# Shaping a nanobody against a carboxymuconolactone decarboxylase-like protein

An arginine projects from a helix at this binding site, offering a positive charge beside a stretch of oily side chains. It belongs to our target, a carboxymuconolactone decarboxylase-like domain-containing protein from an unclassified Oleiphilus.

The target sequence, possibly one domain of the protein: MSEQNKNLHATEDRKDVIAKLQELSPDFVGMISEFALGKVFDRPVLDDKLKEVVAITALISLGTERLLGHLESALADGFSKDELAEIIMLASIYLGFPRAIDAMLMLHEVASVQSNTAGLQGEK

The starting binder, a 121-residue nanobody: QVQLVESGGGLVQAGGSLRLSCAASGFRFYGALLAWYRQAPGKEREWVAAITRVLGGTRYADSVKGRFTISRDNAKNTVYLQMNSLKPEDTAVYYCNVERGFLNIPIDEYWGQGTQVTVSA

In silico complex, binder last:
């Protein structure tokens, strides 16, 4: 069903990740669904673009591989490569260049994969 | 909880138009993907169009690009698929889909019940 929406780069099969988490602990997945999404991200005061900037900045700071998939999702949601690069540049003056360089390289990887396959689904 | 209800299907002659609606509720997070899929008899379900909540970006399958338009009415929390220049090969059950994610993990996925579109030659 969702195979047509599959991620077009080789970083991660999103359906496999959720299946593994559900197998290990449905309660943990429920905590994400009910609290992170339902009680925090659904709050109406900030617009969704601002929420995304906060999330990206925090993930840069942590140096987690989750940033790669998040940048990929942000591009798919309509952020431009240039906008994401500007976010990383701004974050660098507070978080430091090592984390920012890693984030830039992740962005380059994700943007290169999407550029190479951009015409397959008629996506813009 | 998210609820999705499709409507607007029916029988139309080739070259005609239909507008599908999908009324969604309980939906307020960023990164959510609203999409239309279709399934013709004896075929696998295929993606048709998508719209994001964050920036409202739209994407279309090549087979419908230029003929179909996905849109959203925020006041009614409803997603639309305007289908113009319909062809017999567009005949299918059309489904609305919502995927809610966190850190690019598809935490929740919801489907509507489907609405039949039949395009006669």
């Amino acid at each position: 069903m969702s195979e047509q929406n599959k991620n077009l780069h080789a970083t991660e099969d999103r359906k496999d990740v959720i299946a593994k988490l559900q197998e290990l602990s449905p309660d943990f997945v429920g905590m994400i669904s009910e609290f992170a999404l339902g009680k925090v991200f659904d709050r109406p005061v900030l617009d969704d673009k601002l929420k995304e900037v906060v999330a990206i900045t925090a993930l840069i700071s942590l140096g987690t591989e989750r940033l790669l998939g998040h940048l990929e999702s942000a591009l798919a949601d309509g952020f431009s490569k240039d906008e994401l690069a500007e976010i990383i540049m701004l974050a660098s003056i507070y978080l430091g260049f090592p984390r920012a360089i890693d984030a830039m390289l992740m962005l380059h990887e994700v943007a290169s994969v999407q550029s190479n396959t951009a015409g397959l689904q008629g996506e813009k | 909880q998210v609820q999705l209800v499709e409507s607007g299907g029916g029988l139309v002659q080739a070259g005609g138009s239909l507008r599908l609606s999908c009324a969604a509720s309980g939906f307020r997070f960023y990164g959510a993907l609203l999409a239309w899929y279709r399934q013709a008899p004896g075929k696998e379900r295929e993606w048709v169009a998508a719209i994001t909540r964050v920036l409202g970006g739209t994407r279309y399958a090549d087979s419908v690009k230029g003929r179909f338009t996905i849109s959203r009415d925020n006041a009614k929390n409803t997603v639309y698929l305007q289908m113009n220049s319909l062809k017999p090969e567009d005949t299918a059950v059309y489904y609305c889909n919502v995927e809610r994610g966190f850190l690019n993990i598809p935490i929740d996925e919801y489907w509507g019940q489907g609405t039949q579109v039949t395009v006669s030659a």

Every structure and binding outcome here is computed, and nothing is measured. Numbering runs sequentially along each chain, without an antibody scheme. Each variant is compared with the parent sequence, the best design so far, and mutations always refer to the nanobody, whose binding loops are CDR1, CDR2 and CDR3.

1. What does Gly31Arg + Leu55Asn + Gly57Val do, given that neither glycine makes steady contact and CDR2's Leu55 rests on target Lys49 and Gly78? The variant outperforms the start in silico and becomes the parent sequence. In a shifted pose, CDR1's Arg31 forms a salt bridge with target Glu52, Asn55 hydrogen-bonds to the backbone of target Asp77, and Val57 only grazes the surface. Either polar contact could contribute.

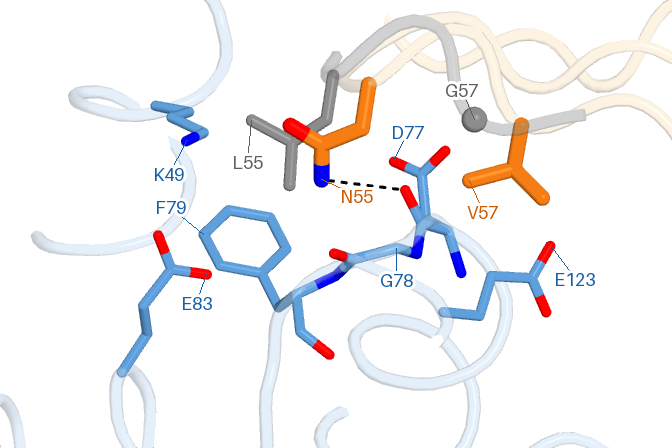
Leu55Asn + Gly57Val near target Lys49, Asp77 and Gly78, with old side chains gray, new ones orange and target residues blue. Throughout, dashed lines are the polar contacts of just the one model drawn; the text counts only contacts that most of the models share.

2. How does Leu33Ile + Asn104Gln fare? CDR1's Leu33 has no steady partner, while CDR3's Asn104 hydrogen-bonds to target Arg14 and the Gly69 backbone. Predicted binding is weaker, so the pair is dropped. Ile33 reaches target Leu8, but the longer Gln104 bonds to target Ser73 instead, and binder Glu99 loses its salt bridge to target Arg14. That rearrangement may be the cost.

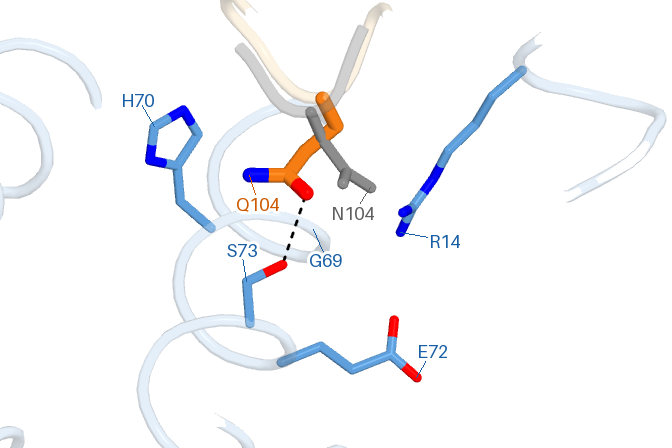
Asn104Gln among target Arg14, Gly69 and Ser73.

3. What comes of Arg53Ser + Gly101Ser, when Arg53 merely brushes target Asp48 and Asp77, and Gly101 skims target Leu37? This variant is predicted to bind more tightly, and both mutations stay. Ser53 hydrogen-bonds to target Asp77 and Ser101 to target Arg14. Small hydroxyl groups seem to suit these charged neighbors.

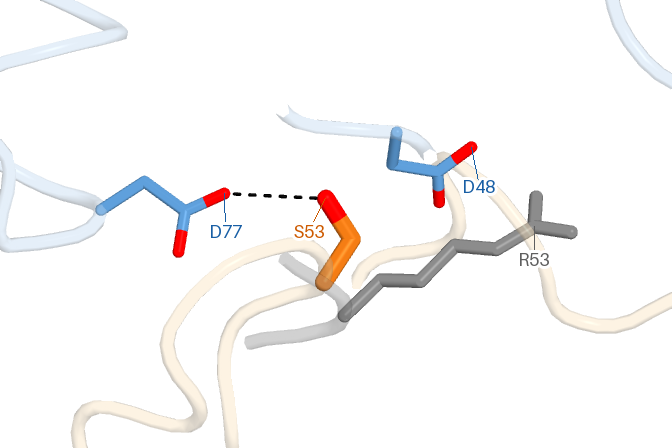
Arg53Ser beside target Asp48 and Asp77.

4. Does Arg31Gln + Val57Ile + Arg59Glu change things? Arg31 pairs with target Glu52, Val57 leans on target Asp77, and Arg59 grazes target Ala76. The trio underperforms badly in silico and is discarded. Glu59 finds target Asn7, but the pose moves, the salt bridge disappears, and binder Ile57 and Thr52 lose hold of target Asp77. Disturbing CDR1 and CDR2 together probably outweighs the new contact.

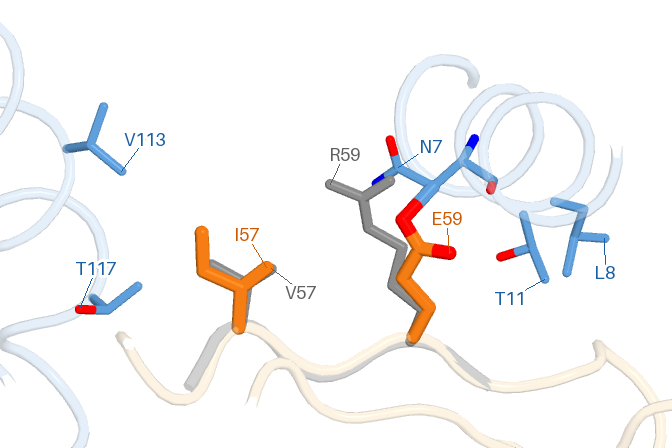
Arg59Glu + Val57Ile near target Asn7, Leu8 and Thr11, with the two binders superimposed.

5. What happens to Leu33Ile + Asn104Gln on the updated parent sequence, where Leu33 is still unengaged and Asn104 still bonds to target Arg14 and Gly69? Again it underperforms in silico and is set aside. Ile33 meets target Leu8 and His9, and Gln104 bonds to target Ser73. The pose shifts, however, and binder residues 53 to 55 lose hydrogen bonds to target Asp77, a plausible penalty.

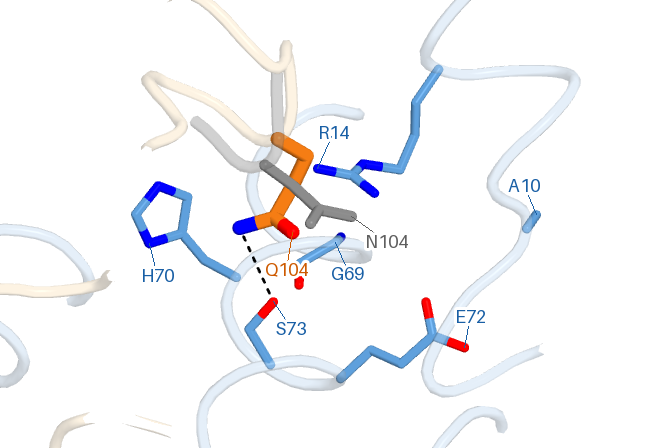
Asn104Gln with target Arg14, Gly69, His70 and Ser73.

6. Where does Tyr30Arg + Thr52Pro + Ser53Gln + Ile107Thr lead? Tyr30 touches target Asp48, Thr52 and Ser53 bond to target Asp77, and CDR3's Ile107 nestles against target Ile32, Ser33 and Leu37. Binding is predicted to be far weaker, and the parent sequence stands. No reliable pose emerges, so contacts cannot explain the result, though proline removes a bonding hydroxyl and threonine brings polarity to an oily patch.

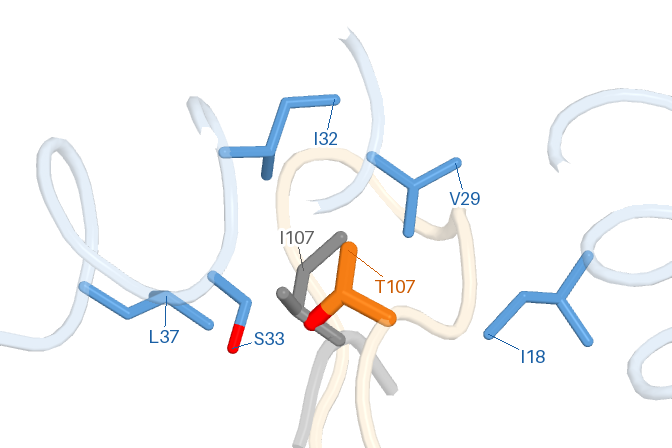
Ile107Thr and target Ile32, Ser33 and Leu37.

7. What about Ser53Pro + Phe102Leu + Asn104Thr + Ile107Arg? Phe102 lies against target Ile32, Ala36 and Phe41, while Ser53, Asn104 and Ile107 engage target Asp77, Arg14 and the Leu37 patch, respectively. The variant underperforms heavily in silico and is rejected. It cannot be placed with confidence, so a charge on that patch is only one suspect.

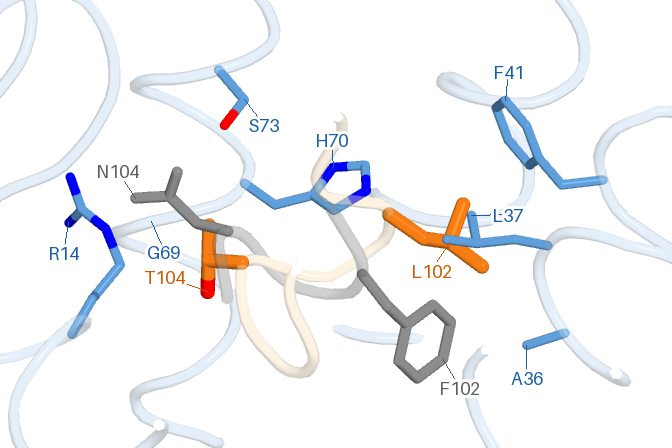
Asn104Thr + Phe102Leu with target Arg14, Ala36, Phe41 and Gly69.

8. How does the interface respond to Arg28Asn + Arg31Thr + Ile107Ala? Arg28 lies along target Asp42 and Pro44, Arg31 pairs with target Glu52, and Ile107 covers its oily patch. Modelled binding is much weaker, and nothing is kept. The pose is again uncertain, although alanine would presumably leave much of the patch bare.

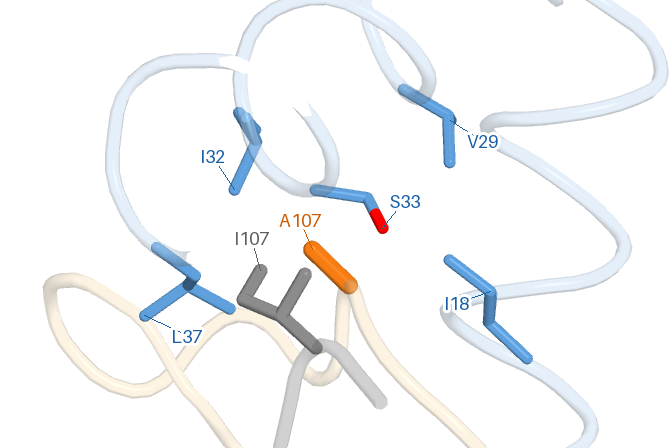
Ile107Ala facing target Ile32, Ser33 and Leu37.

9. What follows from Arg28Gly + Leu33Ile + Leu34Ile + Gly56Ser? Arg28 contacts target Asp42 and Pro44, the leucines lack steady partners, and Gly56 skims target Asp77. The set outperforms the parent sequence in silico and is carried forward. Gly28's backbone bonds to target Asp42, Ile33 meets target Leu8, and binder Tyr30 gains hydrogen bonds to target Glu52. Ile34 and Ser56 add no contacts. Glycine's flexibility may help CDR1 settle.

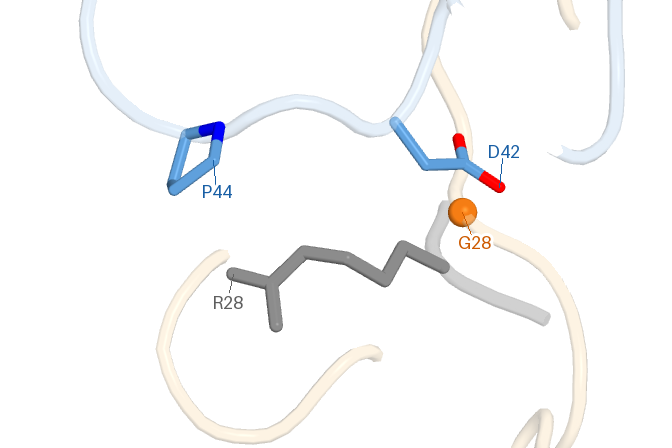
Arg28Gly beside target Asp42 and Pro44.

10. Does Arg59Lys + Leu103Phe + Ile107Gln help or hurt? Arg59 touches target Leu8, Leu103 sits against target Leu59 and Arg66, and Ile107 covers target Ile32, Ser33 and Leu37. The variant is predicted to bind far more weakly and is dropped. Lys59 moves to target Leu120, Phe103 adds target His70, and binder Glu99 and Ser101 lose their bonds to target Arg14. Gln107 still reaches target Ile32 and Leu37, likely poor company for an amide.

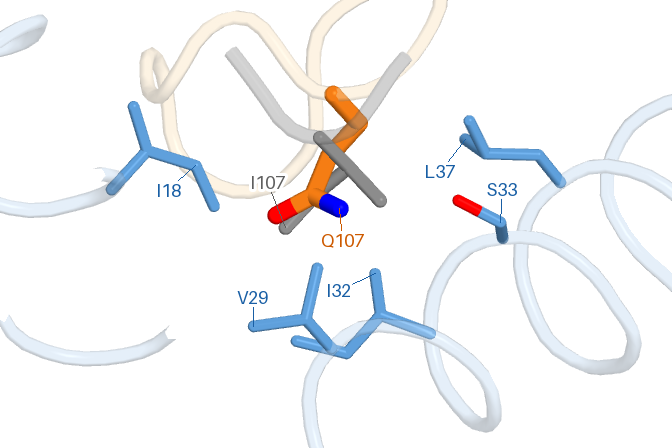
Ile107Gln near target Ile32, Ser33 and Leu37.

11. What is the effect of Thr52Ser + Val57Asn + Asn104Gly + Asp108Glu? Thr52 and Val57 contact target Asp77, Asn104 bonds to target Arg14 and Ser73, and Asp108 bonds to target Ser33. In silico it underperforms by a wide margin, leaving the parent sequence unchanged. Ser52 and Glu108 keep their partners, but Asn57 hardly makes contact and Gly104 retains only a backbone bond to target Arg14. The missing side-chain contacts may be responsible.

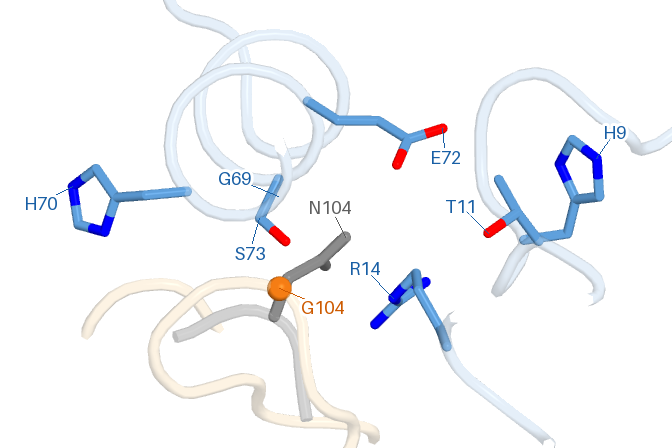
Asn104Gly amid target Arg14, Gly69 and Ser73.

12. How does Gly28Arg + Thr52Ser compare, with Gly28 bonding to target Asp42 and Thr52 to target Asp77? Computed binding is weaker, so neither mutation stays. Ser52 preserves threonine's contacts, whereas Arg28 touches target Asp42 without the backbone bond, and binder Tyr30 loses its bonds to target Glu52. This points toward position 28 without isolating it.

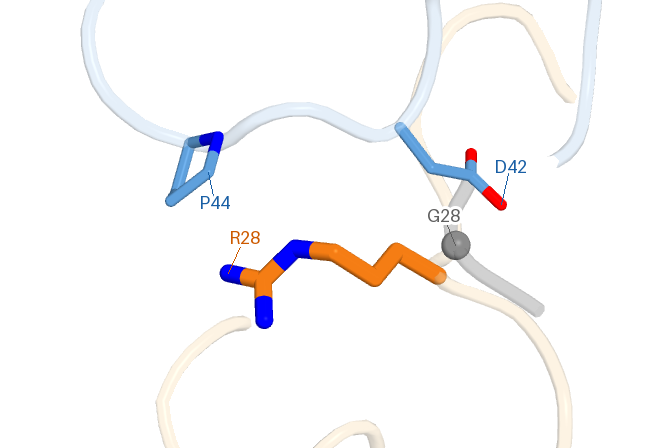
Gly28Arg next to target Asp42 and Pro44.

13. What does Phe27Trp + Gly28Ala + Phe102Leu + Asn104Tyr bring? Phe27 brushes target Asp42 and Gly28 bonds to it, Phe102 covers target Ile32, Ala36 and Phe41, and Asn104 links target Arg14 and Ser73. The combination greatly underperforms in silico and is discarded. Ala28 loses the bond, Leu102 no longer reaches target Ala36, and Tyr104 bonds to target Glu72. CDR2 also sheds bonds to target Asp77, suggesting that the size changes disturb the wider fit.

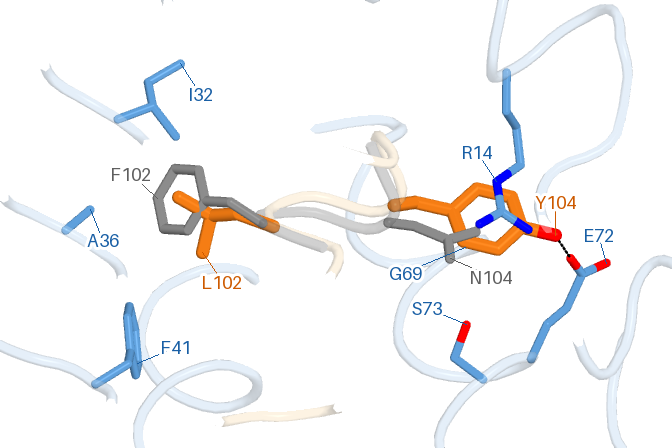
Asn104Tyr + Phe102Leu with target Arg14, Ala36, Phe41 and Glu72.

14. Which way does Asn55Leu + Pro106Val go, when Asn55 bonds to target Asp77 and Pro106 rests on target Arg14 and Ile18? It is predicted to bind more weakly and is not kept. Leu55 reaches target Phe79, but its side chain cannot hydrogen-bond, while Val106 and binder Glu99 turn to target Lys15. Losing proline's rigidity may let CDR3 drift.

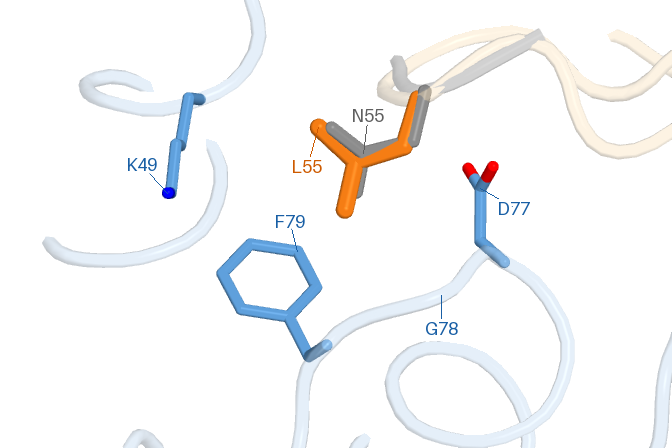
Asn55Leu by target Asp77, Gly78 and Phe79.

15. What results from Val54Gly + Leu103Thr? Val54 sits among target Asp48, Lys49, Asp77 and Phe79, and Leu103 against target Leu59 and Arg66. Predicted binding weakens sharply, and the parent sequence remains. Gly54 is almost out of contact, and Thr103 bonds to target Arg66 but leaves target Leu59. The new hydrogen bonds apparently cannot repay the lost nonpolar packing.

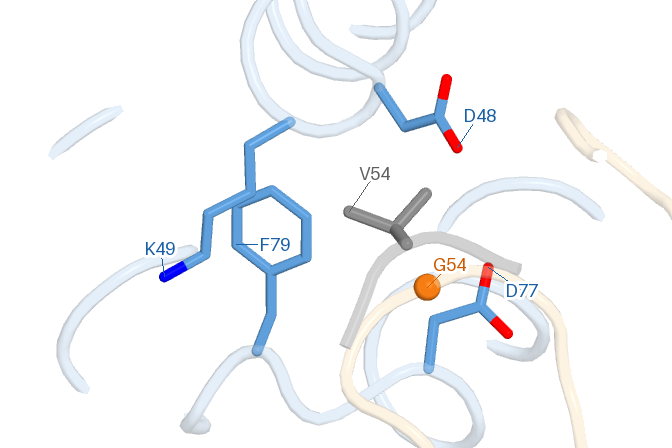
Val54Gly among target Asp48, Lys49, Asp77 and Phe79.

16. How does Arg31Gly + Asn104Glu turn out? Arg31 pairs with target Glu52 and touches target Phe41 and His70, while Asn104 bonds to target Arg14 and Ser73. The variant is predicted to bind more tightly and becomes the parent sequence. Glu104 hydrogen-bonds to target His70 and Ser73 and lies against target Arg14, whose positive charge may favor it over glutamine. The gain comes even though binder positions 31 and 99 lose their salt bridges, and neither mutation is tested alone.

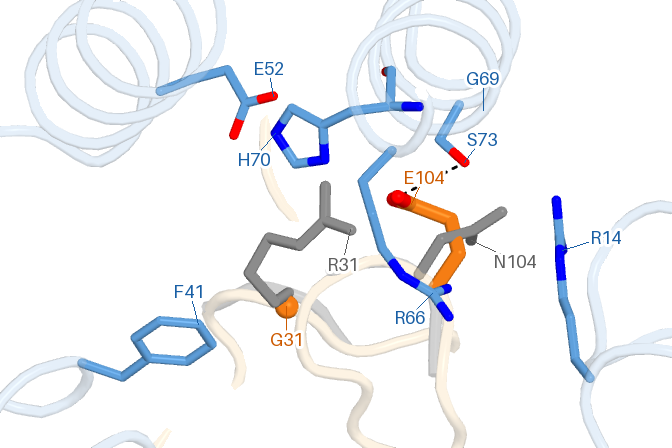
Asn104Glu + Arg31Gly with target Arg14, Glu52, His70 and Ser73.

17. What happens with Asn55Gly + Glu104Asn + Asp108Asn? Asn55 bonds to target Asp77, Glu104 to target His70 and Ser73, and Asp108 to target Ser33. The variant underperforms severely in silico and is dropped. In a shifted pose, Gly55 keeps only a backbone bond, Asn104 bonds to target Arg14 but leaves target His70, and Asn108 holds its partner. Lost side-chain bonds and lost negative charge could both matter.

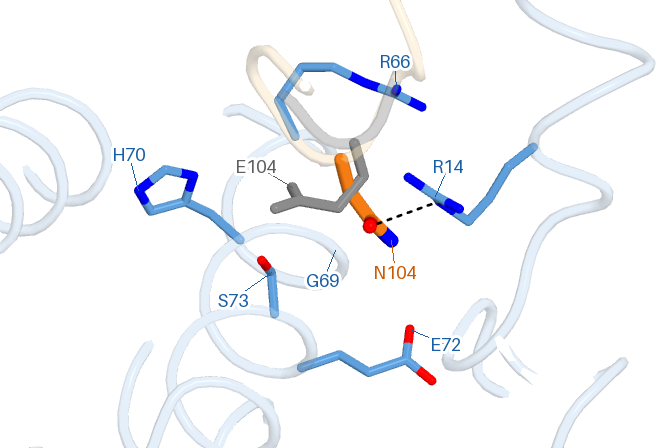
Glu104Asn near target Arg14, His70 and Ser73.

The best design is variant 16, which is predicted to bind far more tightly than the start and has a confidently modelled interface. It carries Arg28Gly + Leu33Ile + Leu34Ile + Arg53Ser + Leu55Asn + Gly56Ser + Gly57Val + Gly101Ser + Asn104Glu, with position 31 back at glycine.

Its sequence: QVQLVESGGGLVQAGGSLRLSCAASGFGFYGAIIAWYRQAPGKEREWVAAITSVNSVTRYADSVKGRFTISRDNAKNTVYLQMNSLKPEDTAVYYCNVERSFLEIPIDEYWGQGTQVTVSA

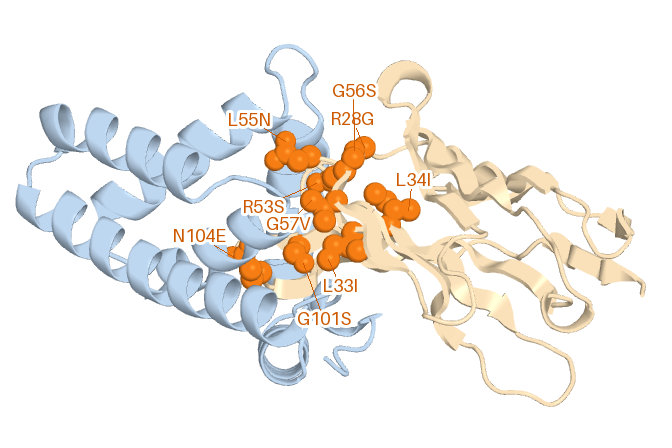
The final complex, with the target pale blue, the binder pale orange and side chains that differ from the start as orange spheres.

So what does this target want? Mutations always come in groups here, so each preference is an inference. In CDR3, the predictions favor hydrophobic side chains: Phe102 and Ile107 around target Ile32, Leu103 on target Leu59, and Ile105 and Pro106 by target Ile18. Alongside them, they favor glutamate at 104, bonding to target His70 and Ser73, and retain Asp108 at target Ser33.

In CDR2, the predictions favor compact hydrogen-bonding residues, Thr52 and Asn55, around target Asp77, with valines at 54 and 57 for packing. In CDR1, they favor Gly28 beside target Asp42 and Tyr30 bonding to target Glu52, while a salt bridge from position 31 appears dispensable. They argue against small, polar or charged replacements for Ile107, against trimming Val54 or Phe102, and against glutamine, threonine, glycine or tyrosine at 104.